A nanobody against the toxin RelE, mutation by mutation

An arginine on a strand of the bacterial addiction module toxin RelE marked out this site, a positive charge beside a patch of helical leucine and isoleucine. The binder was a nanobody of 118 residues, and a script chose its mutations, making each variant from the working design, the best one up to that point. Every structure and binding outcome described here was computed, and none was measured.

The target sequence: MAKKYVVVITPSAQKDLNEIKSYFTNVLKTSSNSVFEKFLEQVRILKNHPFTYSVHQDPLLKLIGYRVIPIDNYLMFYVVRGNVVQIHRVLYAKRNYMLLLGFEK

The starting nanobody: QVQLVESGGGLVQAGGSLRLSCAASGSTFSLFVMGWYRQAPGKERELVAAIRVGDGSTYYADSVKGRFTISRDNAKNTVYLQMNSLKPEDTAVYYCAAFDDLKGFAYWGQGTQVTVSS

Co-folded model of the target and the binder:
């Protein structure tokens, strides 16, 4: 039997996705459909293969259990908790994501 | 908003011991990953030790393994750093940090000074 995981988008990740959509609409004046289609494809893959990406090398992110998927210019941060995959953040790859996660001042 | 209060810093002779405490406000303590960073003058901040409160998993920097122990007291929403066999190189401001798993970001305390004299 194929192993299946439940994928959950946390409130923080949903906020990130809303900000990305708003950025495309309001600043770039273009559609975010392509980025969101790629995001949904990764969600589908995570339902069956959540361990394809290794845990992050930063010691604190490793203890949290963060794995990172690049999607265009964005990074999707997720953890596996039992049979649940929790998507925590979707952040622009060139930003200081350690600052955005609150680990820097 | 989570608030972190550090205590237990001070001046100690080399070879001595100190215990740092970090009390966290809020009902989500069991979901935190908590840890201690330190920063010496002119140095970058480094992670010293961390604990995932929910399952007790720990991390230690190589420079403190065997000398420092991180632990938790869920009844008091508090994490402790027991620092033994202290060396002058351990002199730094020690900062408590807590990562809220549900919110996906970290909170910081104000810091407590540890000074180890030779």
């Amino acid at each position: 039997m194929a192993k299946k995981y439940v994928v959950v988008i946390t409130p923080s990740a949903q906020k990130d996705l809303n900000e990305i959509k708003s950025y495309f609409t309001n600043v770039l004046k273009t559609s975010s459909n392509s980025v969101f289609e790629k995001f949904l494809e990764q969600v589908r893959i995570l339902k069956n293969h959540p361990f394809t990406y290794s845990v992050h090398q930063d010691p604190l992110l490793k203890l949290i259990g963060y794995r990172v998927i690049p999607i265009d210019n964005y990074l999707m941060f997720y953890v596996v908790r039992g049979n649940v995959v929790q998507i925590h953040r979707v952040l622009y790859a060139k930003r200081n994501y350690m600052l955005l996660l609150g680990f820097e001042k | 908003q989570v608030q972190l209060v550090e205590s237990g810093g001070g001046l100690v002779q080399a070879g001595g011991s100190l215990r740092l405490s970090c009390a966290a406000s809020g009902s989500t303590f069991s979901l935190f990953v908590m840890g201690w960073y330190r920063q010496a003058p002119g140095k970058e901040r480094e992670l010293v030790a961390a604990i995932r409160v929910g399952d007790g998993s720990t991390y230690y920097a190589d420079s403190v393994k065997g000398r420092f122990t991180i632990s938790r007291d869920n009844a008091k929403n508090t994490v402790y750093l027991q620092m033994n066999s202290l060396k002058p190189e351990d002199t730094a401001v020690y900062y408590c940090a807590a990562f809220d798993d549900l919110k996906g970001f970290a909170y910081w305390g104000q810091g407590t000074q540890v000074t180890v004299s030779s």

Numbering runs sequentially along each chain, without an antibody scheme. The arginine, target R81, began in a salt bridge with D101 of the binder's CDR3. The target's helical P59, L60, L63 and I64 were covered by binder V33, Y37, L47, Y59 and F99, while its C-terminal stretch from L101 to K105 lay against binder F105, A106 and W108.

When K103→R and F105→T were introduced together in CDR3, the predicted complex was tighter. Binder position 103 kept its hydrogen bond to target S12, made through the main chain with either residue. At 105, a ring resting on target L101 gave way to a threonine hydrogen bonded to that leucine's backbone. Elsewhere, binder F32 settled against target I64 and R81, while binder R52 lost its bond to the I64 backbone and left the like charge of R81. The new bond and the eased repulsion may both have helped, though neither mutation was tested alone. Both were carried forward.

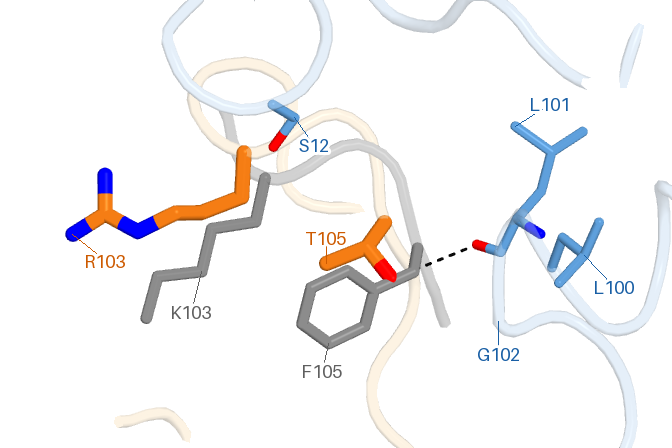
F105→T and K103→R near target S12, L100, L101 and G102, with old side chains gray, new ones orange and target residues blue. Only one of the repeated predictions is pictured each time, with dashes for its possible hydrogen bonds; the discussion ignores those that don't recur across predictions.

For predicted binding, S57→Y in CDR2 was neutral. The serine had only grazed target L63, and the tyrosine lay against it, but binder R52 lost its own packing on that leucine. One contact seems to have been traded for another, and the working design kept S57.

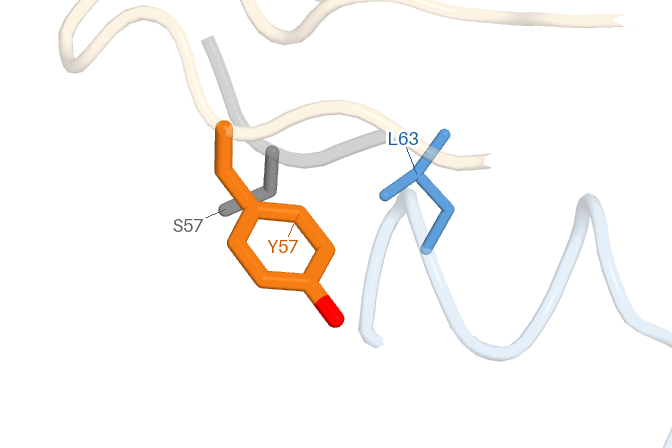
S57→Y beside target L63.

With Y59→N in CDR2 and F99→I in CDR3, the working design remained by far the better predicted binder. The variant could not be placed reliably on the target. Binder Y59 had covered target P59, and F99 had sat among target I64, Y66, H88 and F103. Removing both rings plausibly cost too much nonpolar contact, but the damage could not be divided between them.

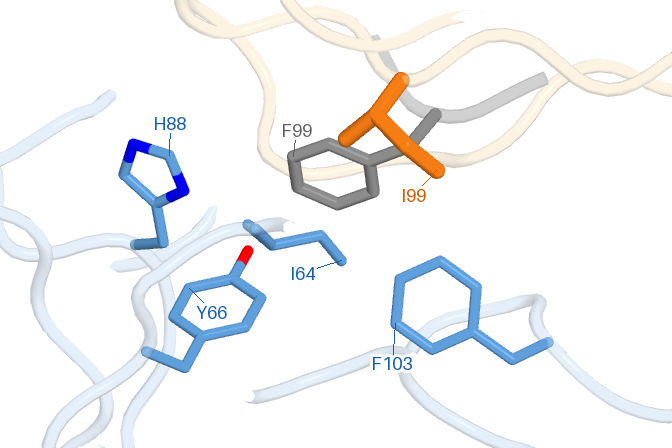
F99→I among target I64, Y66, H88 and F103.

Y59→E with D101→N rendered the binder far less potent in the prediction, again without a dependable binding geometry. Glutamate put a charge where a ring had met target P59, and asparagine removed the charge that had paired with target R81. Either could have been responsible, and neither was kept.

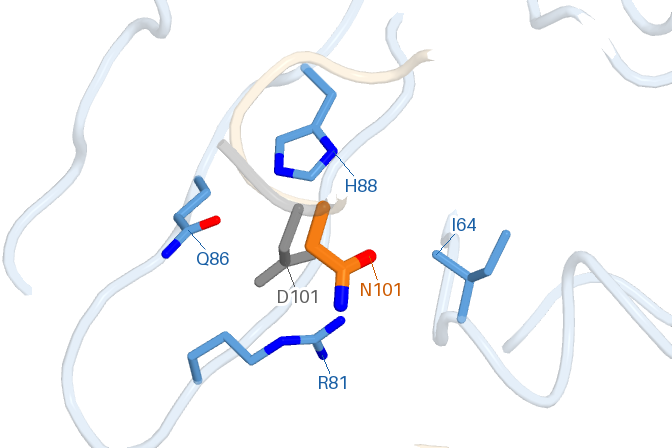
D101→N with target I64, R81, Q86 and H88.

The binder bearing D101→Y and T105→L was predicted to underperform the working design. The tyrosine lay against target I64, R81 and H88 and hydrogen bonded to R81 and the I64 backbone, while binder G104 gained a backbone bond to target R89. However, the salt bridge was gone, and the leucine touched target L101 without threonine's hydrogen bond. Binder F32 also left target I64 and R81, binder R103 lost target S12, and binder R52 again approached R81. The new contacts apparently did not repay those losses, and the variant was dropped.

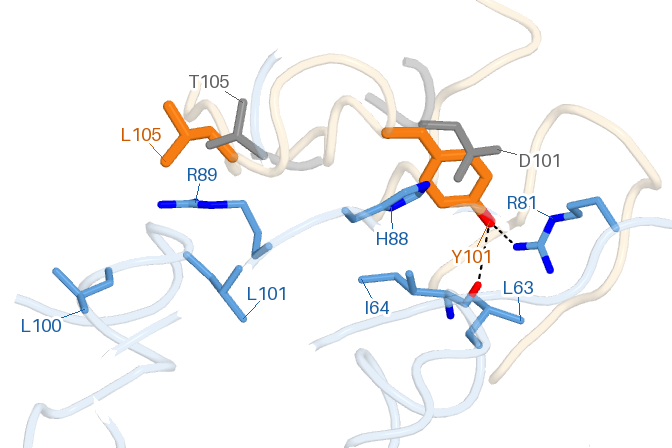
D101→Y and T105→L with target residues including I64, R81, H88 and L101.

A50→M with R52→L, both in CDR2, was computed to be a strongly affinity-reducing change, and no trustworthy complex emerged. Binder A50 had sat at the fringe of target L60 and L63, and R52 had leaned on L63 while bonding to its backbone. Methionine may have crowded the helix, and a leucine side chain cannot make that bond. The working design stood.

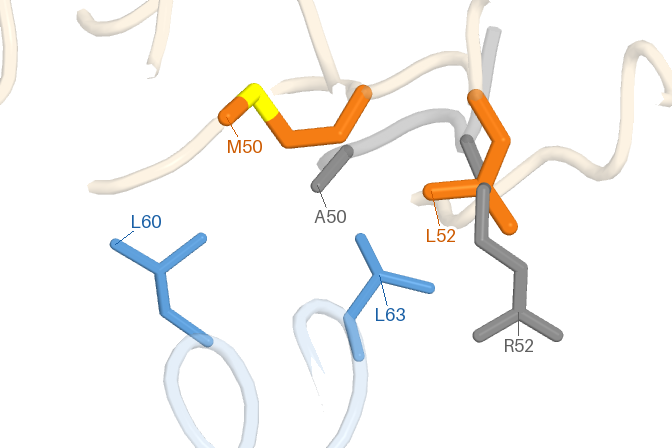
A50→M and R52→L beside target L60 and L63.

When Y59→F was introduced alone, the modelled complex was about as tight as before. Phenylalanine covered target P59 as tyrosine had, suggesting that the hydroxyl added little. Aromatic faces commonly stack well against proline rings. With nothing gained, Y59 stayed.

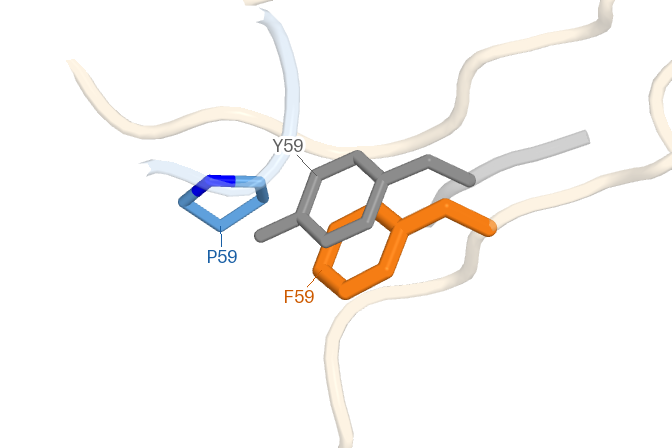
Y59→F beside target P59.

For predicted binding, R52→I with F99→W was detrimental. Isoleucine still touched target L63 but lost the hydrogen bond to its backbone. Tryptophan kept the contacts with target I64, Y66, H88 and F103 and added a hydrogen bond to Y66. The lost backbone bond or the bulk of the larger ring may have outweighed that addition, and the pair was set aside.

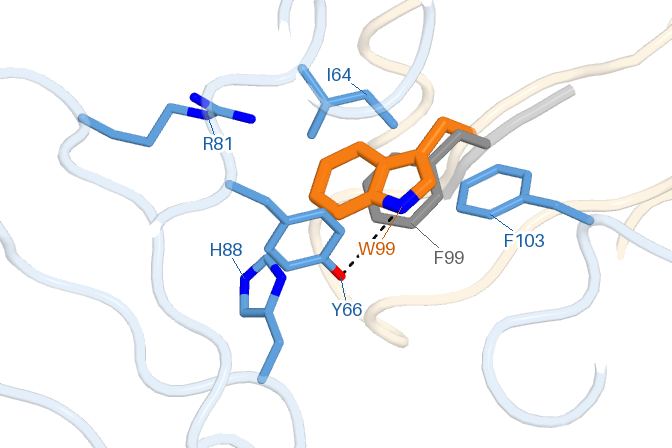
F99→W among target I64, Y66, R81, H88 and F103.

A106→S in CDR3 left the working design the better predicted binder. The alanine had nestled against target G102 and F103 while its main chain bonded to that of target L101. Serine stayed against G102 and bonded to its backbone, but lost both L101 and F103. Farther off, binder F32 left target I64 and R81, and binder R52 returned to the I64 backbone, close to R81's charge. Even an added hydroxyl seemed enough to shift how the loop sat.

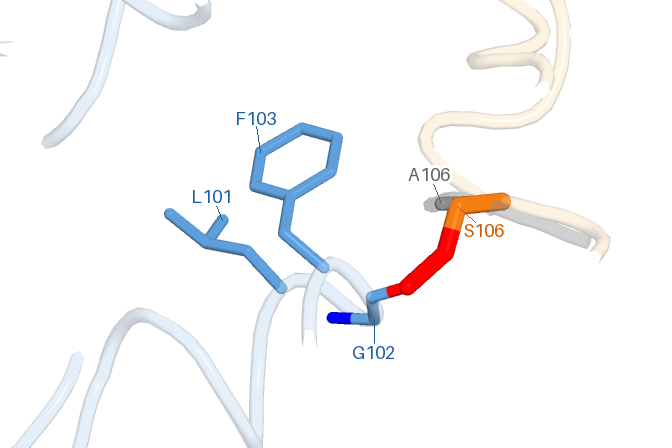
A106→S with target L101, G102 and F103.

V33→S in CDR1 with D101→N made the binder far less potent by prediction, with no reliable placement. The valine had given target L63 and I64 a hydrophobic partner, a role that suits serine poorly. Both variants containing D101→N had now fared very badly, which pointed toward the salt bridge with target R81, although each had also lost a nonpolar contact residue.

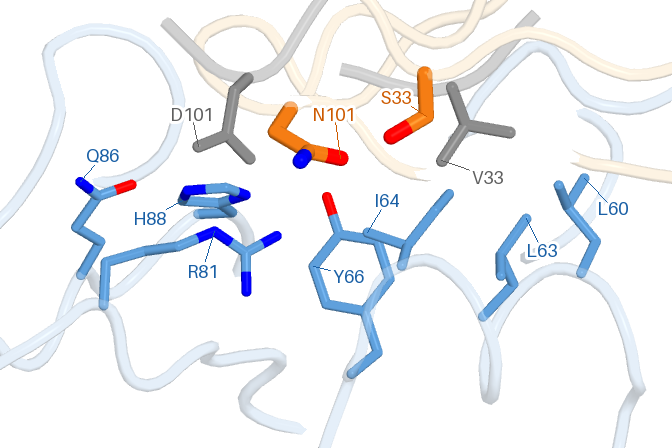
D101→N and V33→S with target residues including L63, I64, R81 and H88.

The binder bearing A106→N fell far below the working design in the prediction. No credible complex remained to inspect, but here a single mutation was responsible. A larger, polar amide probably could not fit against target G102 and F103 while the main chain stayed bonded to target L101.

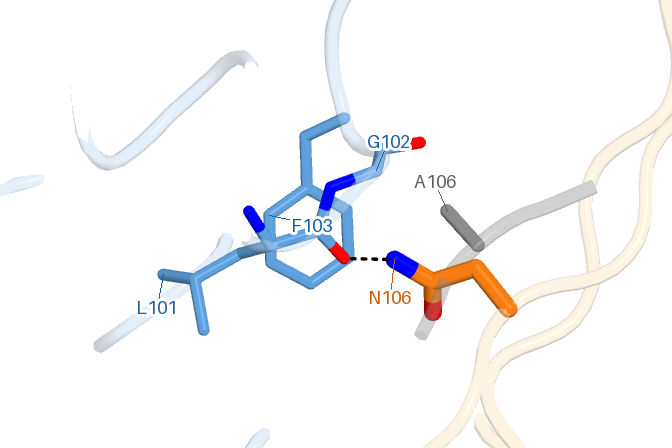
A106→N with target L101, G102 and F103.

F32→D in CDR1 was modelled as an affinity-reducing change. The aspartate formed a salt bridge with target R81, replacing the ring's contacts with I64 and R81. Binder D101 gained contact with target H88, but binder R52 lost its bond to the target L63 backbone and came near R81. With D101 already serving that arginine, another acid may have offered too little to cover the cost of desolvating it. It was not kept.

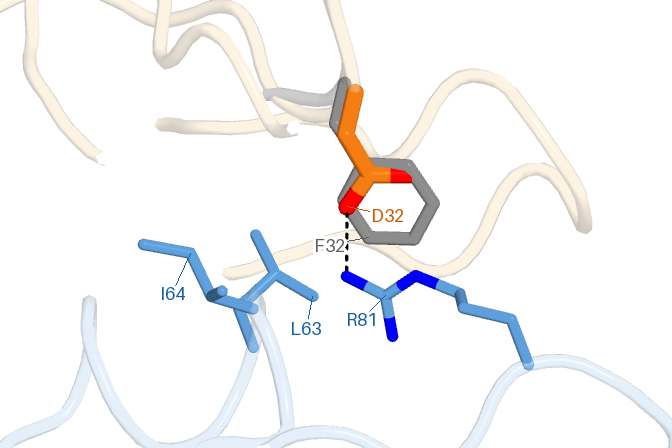
F32→D near target L63, I64 and R81.

When G104→A was introduced in CDR3, the predicted complex was tighter. Glycine had only skimmed target Y66, H88, R89 and L101, whereas alanine rested against H88. The methyl probably filled a small gap, and it may also have restrained a flexible loop. This variant became the working design.

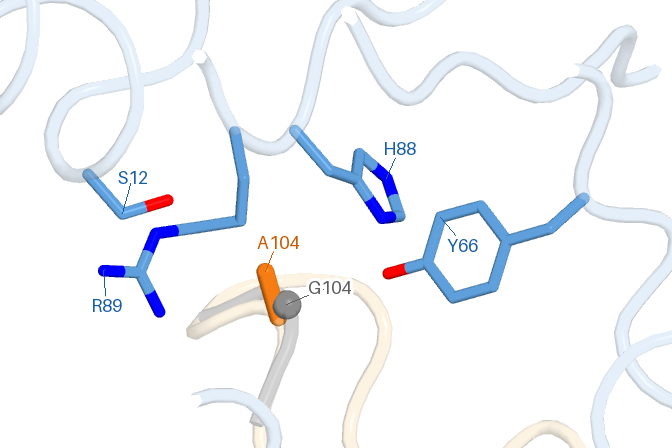
G104→A with target S12, Y66, H88 and R89.

For predicted binding, F32→I with S57→V was beneficial. Valine made proper contact with target L63, which serine had scarcely reached, while isoleucine kept only a faint touch on target I64 and R81. A compact hydrophobic group suits a leucine surface and may have fitted better than the earlier tyrosine, since binder R52 kept its packing this time. Still, neither mutation was isolated, and both were carried forward.

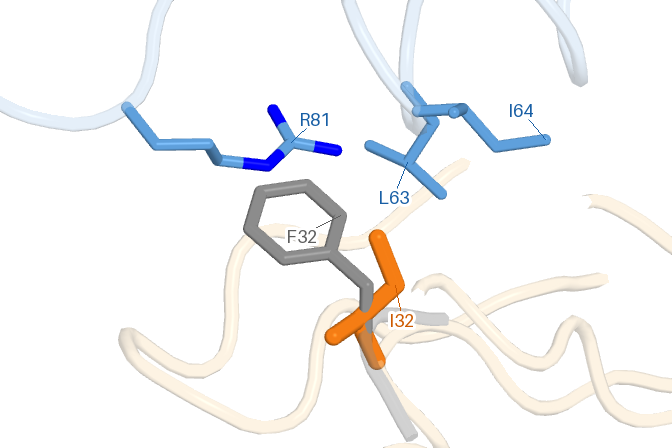
F32→I near target L63, I64 and R81.

With A106→E, the working design remained the better predicted binder. Glutamate still touched target F103 but lost target G102 and the main-chain bond to target L101. As with serine and asparagine, a larger and more polar residue seemed ill suited to this close approach between backbones.

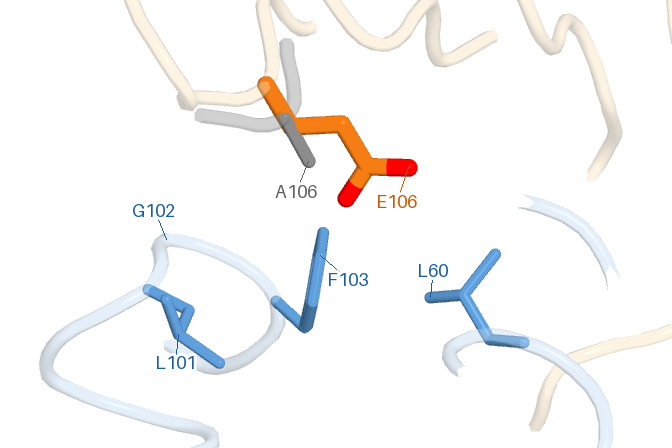
A106→E with target L60, L101, G102 and F103.

I32→T with V53→L left the binder about equally potent in the prediction. Threonine only brushed target R81, position 53 in CDR2 had no persistent target contact before or after, and binder D101 gained contact with target H88. The isoleucine apparently had little contact to lose. The working design was unchanged.

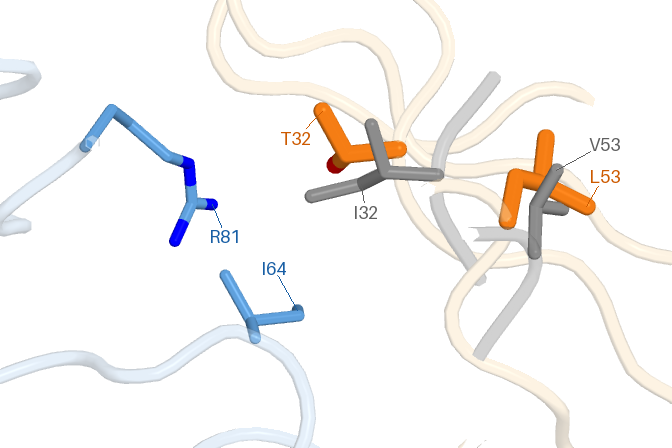
I32→T and V53→L with target I64 and R81.

The binder bearing V53→L alone was predicted to perform like the working design. Neither side chain engaged the target consistently, and the result suggested that I32→T had also been close to neutral. V53 was retained.

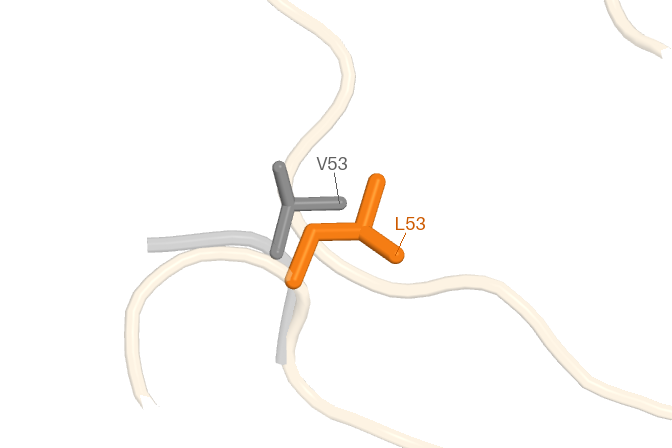
V53→L, with no target residue near enough to be drawn.

F29→S in CDR1 was computed to be an affinity-neutral change. Neither residue had a lasting contact with the target, which probably explains why losing a whole ring mattered so little to the interface. It was not adopted.

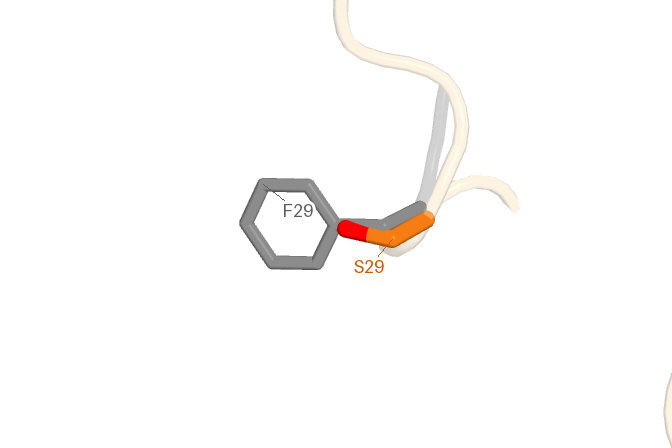
F29→S, with no target residue within drawing range.

The best design overall carried F32→I, S57→V, K103→R, G104→A and F105→T. It was predicted to bind far better than the starting nanobody, with moderate confidence in the modelled interface.

Its sequence: QVQLVESGGGLVQAGGSLRLSCAASGSTFSLIVMGWYRQAPGKERELVAAIRVGDGVTYYADSVKGRFTISRDNAKNTVYLQMNSLKPEDTAVYYCAAFDDLRATAYWGQGTQVTVSS

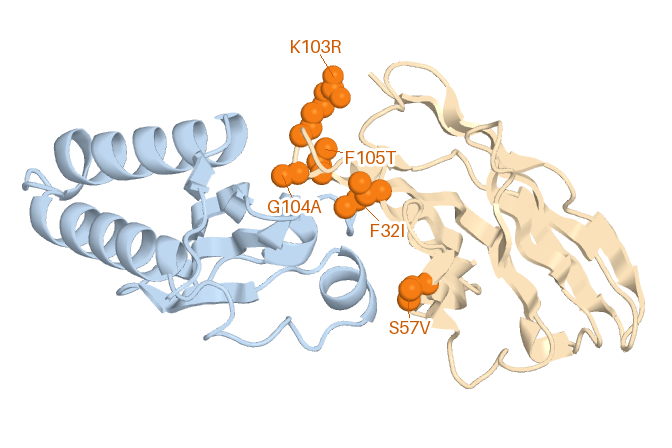
The whole final complex, with the target pale blue, the binder pale orange and side chains that differ from the start as orange spheres.

The predictions favored a hydrophobic cover for the target's helix: binder V33 on L63 and I64, a compact V57 on L63, an aromatic ring at 59 on P59, and the framework's Y37 and L47, never varied, on L60. Binder R52 added a hydrogen bond to the target L63 backbone. In CDR3 they favored phenylalanine at 99 against target I64, Y66 and F103, aspartate at 101 for target R81, and alanine at 104 against target H88. The target's C-terminal stretch was held largely through its backbone, by binder T105, A106 and W108.

The clearest thing to avoid was a larger or polar residue at binder 106. An acid at 32 was also disfavored, although isoleucine and threonine were tolerated there. Every variant that replaced R52, F99 or D101, or took the ring from 59, was predicted to bind worse, with the caveat that those mutations always came in pairs. Binder positions 29 and 53, which lacked steady contact with the target, made little predicted difference.